Target, ribosome-binding factor A from an Actinomycetota bacterium: MSVPRQRQRRANEAIREVVGGALLTELSDPRLQMVTVTAVEASPDLGRAKVYWTVLDPGKAEAAASGLEAARGVLQGKVGRALRSRNTPHLVFVRDVLQDRARRLTALIDEVAPADEPPAGGDA

Starting nanobody, numbered sequentially: EVQLVESGGGQVETGGSLRLSCQASGSIDKIYMYAWFRQRPGKEREFVATIRLRIPFPTYGSSVKGRFTISRDNAKSTVYLQMNSLKPEDTAVYYCYAGMIFPNSWGQGTQVTVSS

Folding the sequences together gives this model.
Amino acid sequence: MSVPRQRQRRANEAIREVVGGALLTELSDPRLQMVTVTAVEASPDLGRAKVYWTVLDPGKAEAAASGLEAARGVLQGKVGRALRSRNTPHLVFVRDVLQDRARRLTALIDEVAPADEPPAGGDA
Amino acid sequence: EVQLVESGGGQVETGGSLRLSCQASGSIDKIYMYAWFRQRPGKEREFVATIRLRIPFPTYGSSVKGRFTISRDNAKSTVYLQMNSLKPEDTAVYYCYAGMIFPNSWGQGTQVTVSS
């Protein structure tokens, strides 16, 4: 396993624990009460990380997205401290619906078109 | 792995009260939040109430605020939903939810029926 892949793997785990933990135990924003992190994908240089999230009430997805954007700075600070990296990764929040996860995998297989679709917004 | 078992559902008259219980077992040390959801006939599942274990203020859905109270008993690993001033619109299957950093856990549901 190459050193960059090991670094990415460790970063994914740390970001998931820091962000997931903060959402559950540290942040009091009511928009974030039902948000959980389902996956993290850091870029190879650790400059960016996609943080996949879900919300239990689909009717609250827009508020949850706004709450995550409002919390980005706090969450990035926590991540930077945990990674002890020269650069704090820029967090990109991506809504992850279980049915959409399966669809994204299928779209990657059919990839003569872009595989990265926006979250299916609001529908449940 | 966390398992959640709801109880306390049943039939009650309009204006009455019920208390739902949800007992958690398994890896309960990984739970950071409990919630109640419900699914009314023909409707999508909706948020009812949540309580976080380290940030103590409960949050409620607007349709139940002031009538329902979520609480917990750490010694029994149990979360409760006290439902007062019940209305026919509260008829639903009620589900317990446990929030963890990795995968959430749901109970199987308990039926609440409110008659006129």

All structures and changes in binding here are predictions, not measurements.

Problem: In the binder, R52 hydrogen-bonds to the target's backbone at L23, L24 and L27, R54 rests on target T25, and Y97 on target L56. What does R52→L/R54→H/Y97→I do?

Solution: Predicted affinity is lower, so the starting design remains the parent. The variant cannot be placed reliably, perhaps because leucine cannot supply arginine's hydrogen bonds.

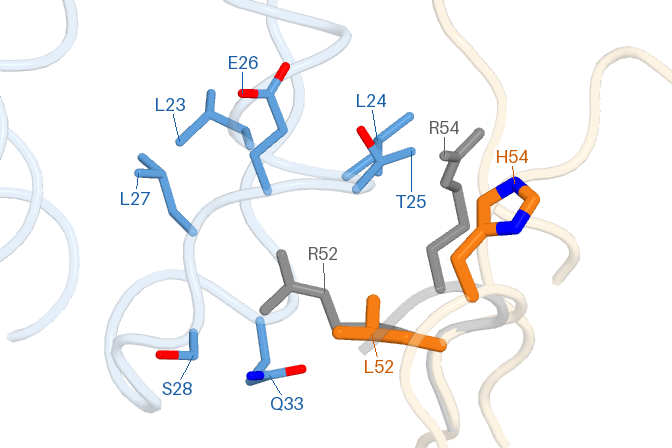
R52→L/R54→H overlaid on the parent's pose near target L23–S28, with old side chains gray, new ones orange and target residues blue. The close-ups each come from a single predicted structure, whose polar contacts are dashed; some don't hold up in repeat predictions, and the text doesn't count them.

Problem: Binder T50 grazes target Q33, R54 meets target T25, and I55 lies along target T25–S28. How does T50→D/R54→I/I55→V fare?

Solution: The modelled interaction gets weaker. With no dependable structure, the cause stays open.

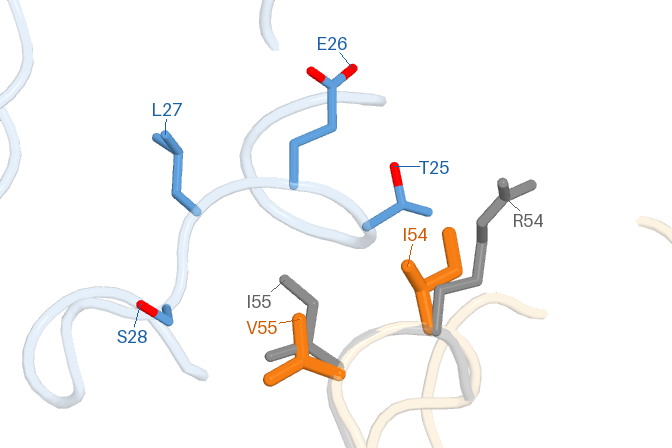
R54→I/I55→V on the parent's pose, beside target T25–S28.

Problem: Binder M33 only brushes target L24, while I55 follows target T25–S28. What comes of M33→R/I55→L?

Solution: The modelled interface improves greatly, and this variant becomes the parent. R33 packs against target L24 and L56 and hydrogen-bonds to target T36 and the Q33 backbone, while L55 keeps target T25 and L27. Arginine's long stem and polar tip seem to suit this mixed surface, though neither replacement is tested alone.

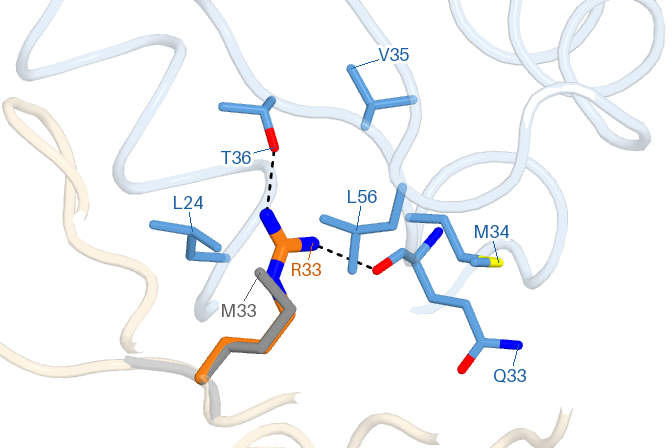
M33→R in the new pose, among target L24, Q33, T36 and L56.

Problem: Binder R52 bonds to the target's L23 and L27 backbone, T59 bonds to target Q33, and F102 leans on target R16. What about R52→Y/T59→N/F102→W?

Solution: By the model, this variant is far less likely to bind, and its placement is uncertain. A rigid tyrosine probably cannot reproduce arginine's backbone bonds.

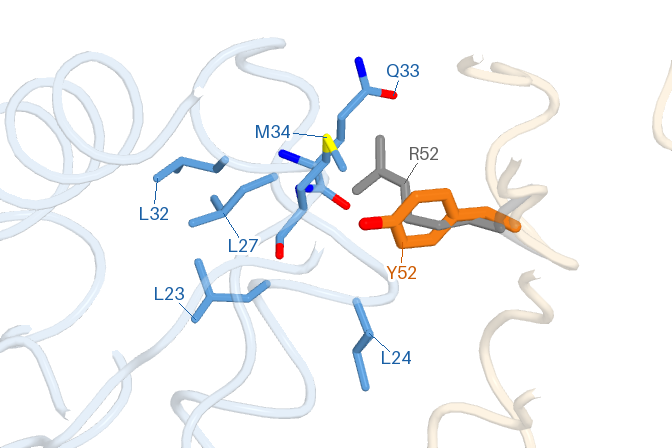
R52→Y on the parent's pose, near target L23, L24, L27 and Q33.

Problem: Binder Y32 covers target L24 and T25, R54 meets target T25, and N104 skims target T36. What follows from Y32→L/R54→V/N104→D?

Solution: Predicted affinity is higher, and all three replacements carry forward. The binder shifts, bringing F102 against target T38. L32 and V54 keep their predecessors' partners, while D104 has no steady one. Compact nonpolar side chains may fit this patch better.

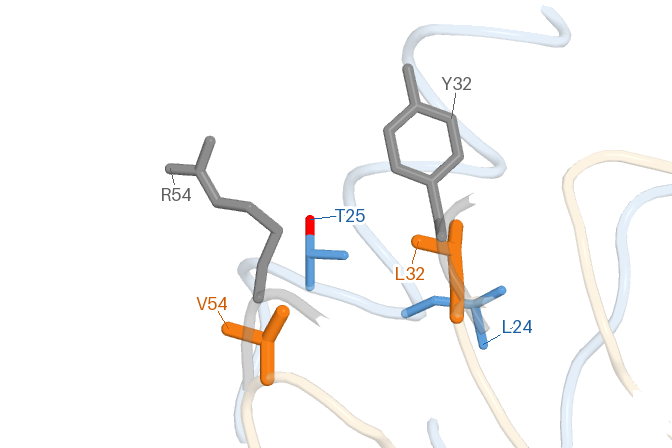
Y32→L/R54→V beside target L24 and T25.

Problem: Binder R33 bonds to target Q33, V35 and T36, and R52 to target L23 and L27, while D104 is unengaged. What does R33→V/R52→Y/D104→E do?

Solution: The modelled interface deteriorates sharply, leaving no trustworthy arrangement. Losing both arginines' hydrogen bonds is a likely cause.

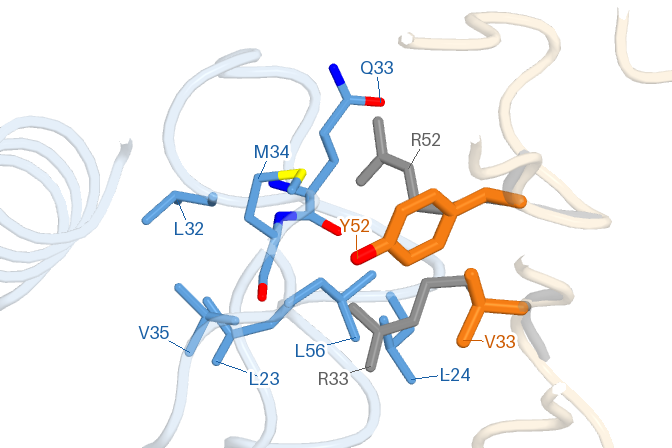
R33→V/R52→Y on the parent's pose, near target L23, L24, Q33 and V35.

Problem: Binder L55 touches target T25 and E26, Y97 touches target L56, and D104 lacks a lasting partner. How does L55→M/Y97→F/D104→I compare?

Solution: Predicted affinity is much lower. The binder shifts, M55 moves to target E26 and L27, F97 only grazes target L56, and I104 brushes target V112. Binder T59 and F102 lose their hold on target Q33 and T38 respectively, which may contribute.

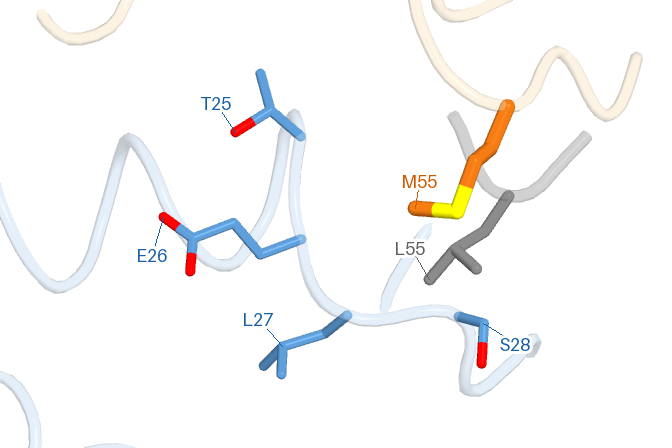
L55→M along target T25–S28.

Problem: In the binder's CDR3 loop, I101 lies on the target helix at R16, E17, G20 and G21, while G99 and P103 make no steady contact. What comes of G99→D/I101→L/P103→G?

Solution: The modelled interaction gets stronger, giving a new parent. L101 keeps target E17 and G20, and D99 skims target L24 and T36. Binder F37 and R45 now engage target R101, while Y97 leaves target L56. Glycine's flexibility may let the loop settle differently, but the replacements share the credit.

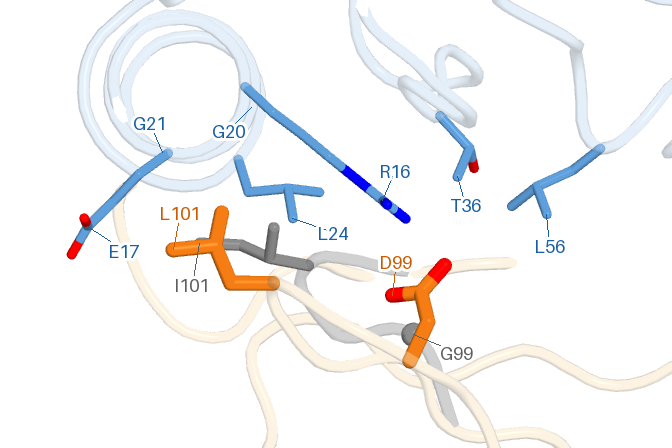
G99→D/I101→L near target E17, G20, L24 and T36.

Problem: Neither I28 nor L53 of the binder steadily touches the target. What does I28→T/L53→V do?

Solution: Predicted affinity is about the same, and the parent stays. Both positions remain off the interface, although binder D99 gains a hydrogen bond to target T36.

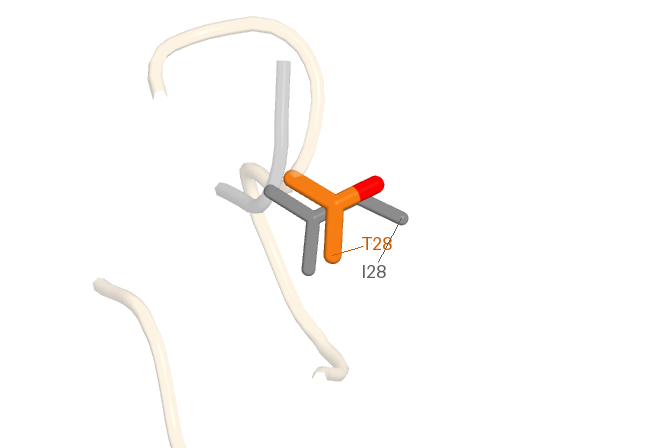
I28→T, with no target residue close enough to draw.

Problem: Binder F57 rests on target P30 and Q33, and P58 has no stable contact. What about F57→I/P58→A?

Solution: The modelled interaction holds level, so the parent is kept. I57 meets target S28 and Q33, suggesting that a ring is not essential here.

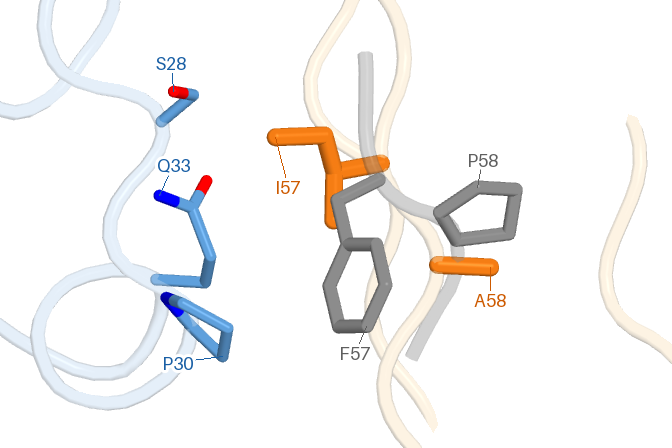
F57→I/P58→A beside target S28, P30 and Q33.

Problem: Binder R33 bonds to target Q33, V35 and T36, V54 touches target T25, and D99 grazes target L24 and T36. How does R33→G/V54→M/D99→I fare?

Solution: The modelled interface deteriorates. In a shifted pose, G33 makes no steady contact, M54 keeps target T25, and I99 presses on target L24. The added packing apparently cannot make up for the arginine.

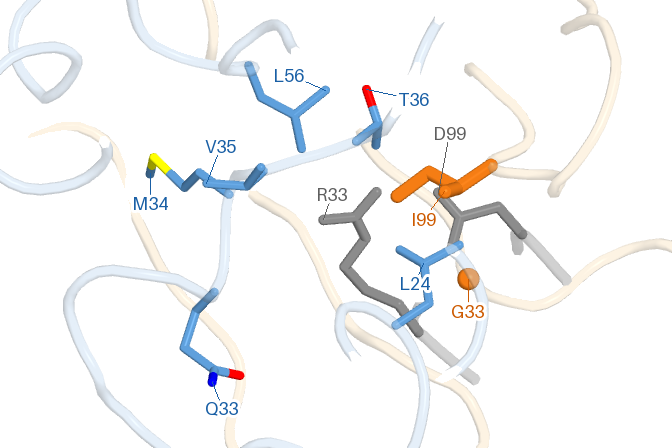
R33→G/D99→I among target L24, Q33–T36 and L56.

Problem: Binder Y97 rests against and hydrogen-bonds to target R101, while binder L101 sits on target E17 and G20. What follows from Y97→K/L101→R?

Solution: Binding is less likely, by the model. K97 only brushes target L56, and the new arginine touches target E17 without a salt bridge. Binder F37 and R45 also lose target R101, whose positive charge the lysine may repel.

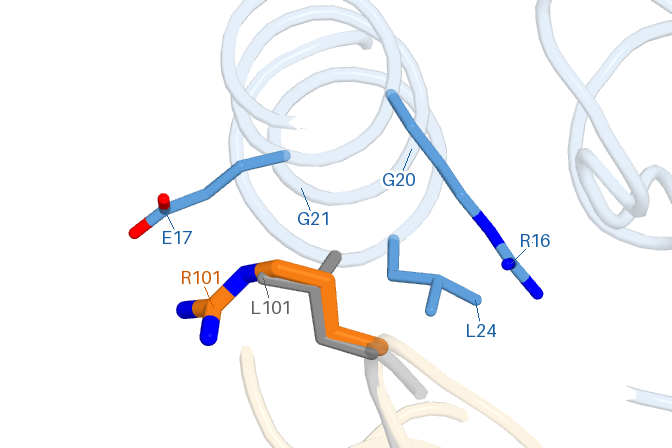
Binder L101→R near target R16, E17 and G20.

Problem: Binder I28, L53 and P58 all lack steady target partners. What does I28→T/L53→V/P58→A do?

Solution: Predicted affinity is essentially unchanged, probably because the new residues also stay clear of the target. The parent stands.

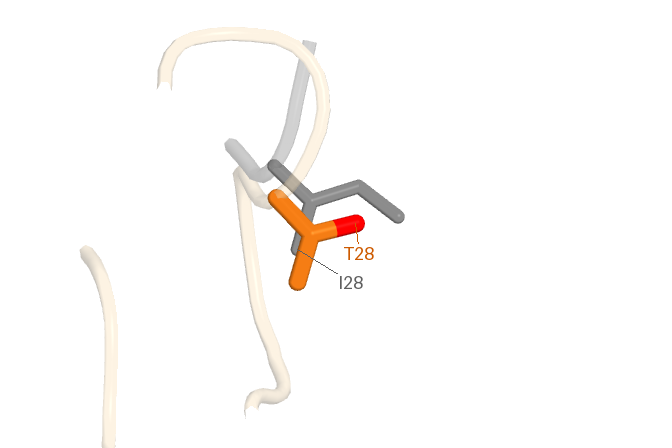
I28→T, with no target residue within drawing range.

Problem: Binder R33 bonds to target T36 and the nearby backbone, F57 covers target P30 and Q33, and Y97 holds target R101. How does R33→K/F57→W/Y97→W compare?

Solution: The modelled interaction gets much weaker. K33 keeps the backbone bonds but loses target T36 and L56, W57 meets target S28 and Q33, and W97 trades target R101 for L56. Positive charge alone may not suffice at binder position 33, though either tryptophan could share the blame.

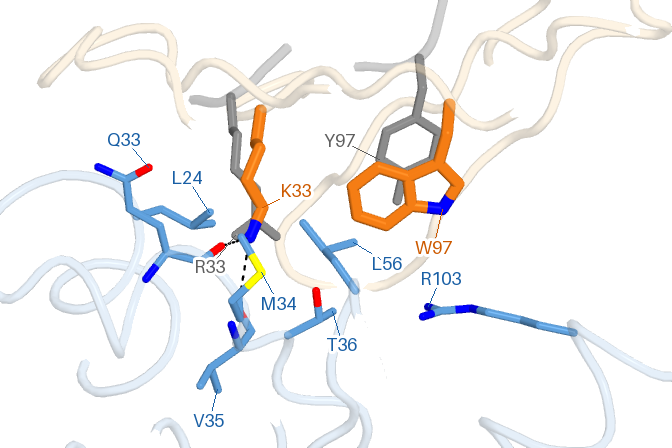
R33→K/Y97→W near target L24, Q33–T36, L56 and R103.

Problem: Binder R52 bonds to target L23, L27 and Q33, F57 touches target P30 and Q33, and F102 touches target R16 and E17. What comes of R52→A/F57→L/F102→M?

Solution: Predicted affinity is lower. A52 scarcely reaches target L24, L57's backbone bonds to target Q33, and M102 keeps only target R16. The lost arginine bonds probably matter.

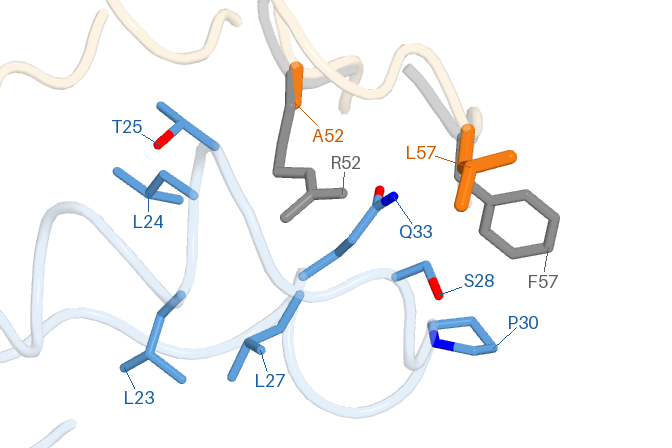
R52→A/F57→L near target L23, L24, L27, P30 and Q33.

Problem: Binder L32 lies on target L24 and T25, R52 bonds to target L23, L27 and Q33, and F102 meets target R16 and E17. What about L32→N/R52→Y/F102→W?

Solution: The model finds binding far less likely and settles on no clear pose. Every variant with Y52 fares this way, though always alongside other replacements.

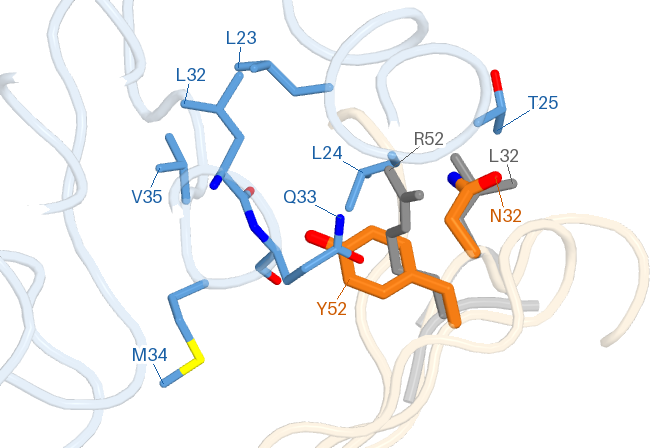
L32→N/R52→Y on the parent's pose, near target L23–T25 and Q33.

Problem: Binder L32 covers target L24 and T25, R52 holds the target's L23 and L27 backbone, and L101 touches target E17 and G20. What does L32→H/R52→L/L101→N do?

Solution: The modelled interface deteriorates markedly. The binder shifts, H32 and L52 touch only target L24, and N101's backbone bonds to target R16. Reduced nonpolar packing plausibly compounds the loss of arginine's bonds.

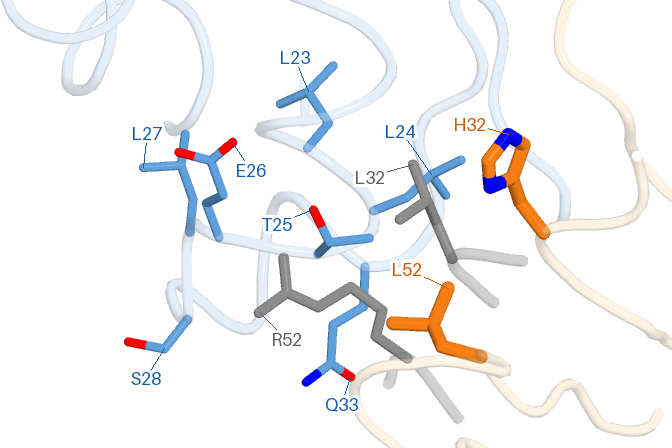
L32→H/R52→L beside target L23–S28 and Q33.

Problem: Binder R52 bonds to target L23, L27 and Q33, and Y97 to target R101. How does R52→A/Y97→L fare?

Solution: Predicted affinity is far lower. A52 just grazes target L24, and L97 still lies against target R101. Neither new side chain can hydrogen-bond, which likely explains the drop.

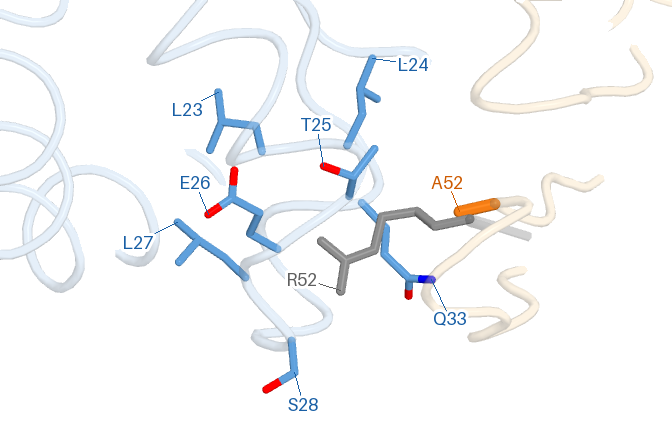
R52→A near target L23, L24, L27 and Q33.

The best design carries Y32→L/M33→R/R54→V/I55→L/G99→D/I101→L/P103→G/N104→D, and its predicted affinity is far higher than the starting nanobody's: EVQLVESGGGQVETGGSLRLSCQASGSIDKILRYAWFRQRPGKEREFVATIRLVLPFPTYGSSVKGRFTISRDNAKSTVYLQMNSLKPEDTAVYYCYADMLFGDSWGQGTQVTVSS

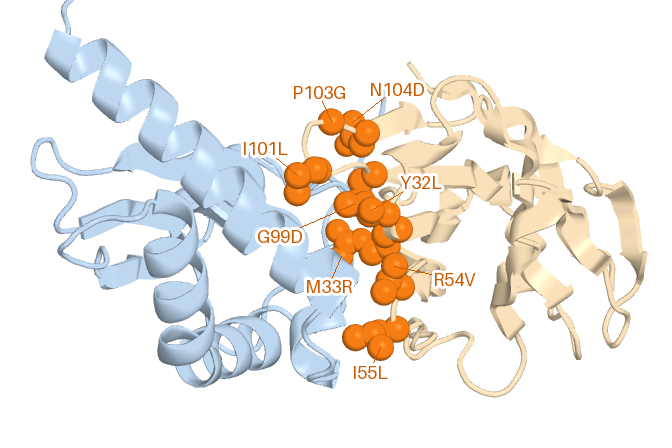
The final complex, with the target pale blue, the binder pale orange and replaced side chains as orange spheres.

The predictions favor arginines at binder positions 33 and 52, where long side chains lie against target L24 and donate hydrogen bonds to the target's backbone. Around them, they favor aliphatic residues: L32, V54 and L55 along target L24–E26, and L101 on target E17 and G20, with aromatic F102 alongside. Binder F37, F47 and T50 cover target L56. Target R101 appears to want polar partners, taking hydrogen bonds from binder Y97 and R45 and a salt bridge from D104.

Binder positions 28, 53, 57 and 58 tolerate some modest replacements. The predictions argue against replacing binder R33, R52 or Y97, even with similar residues: every variant that does so fares worse, although each carries other replacements too.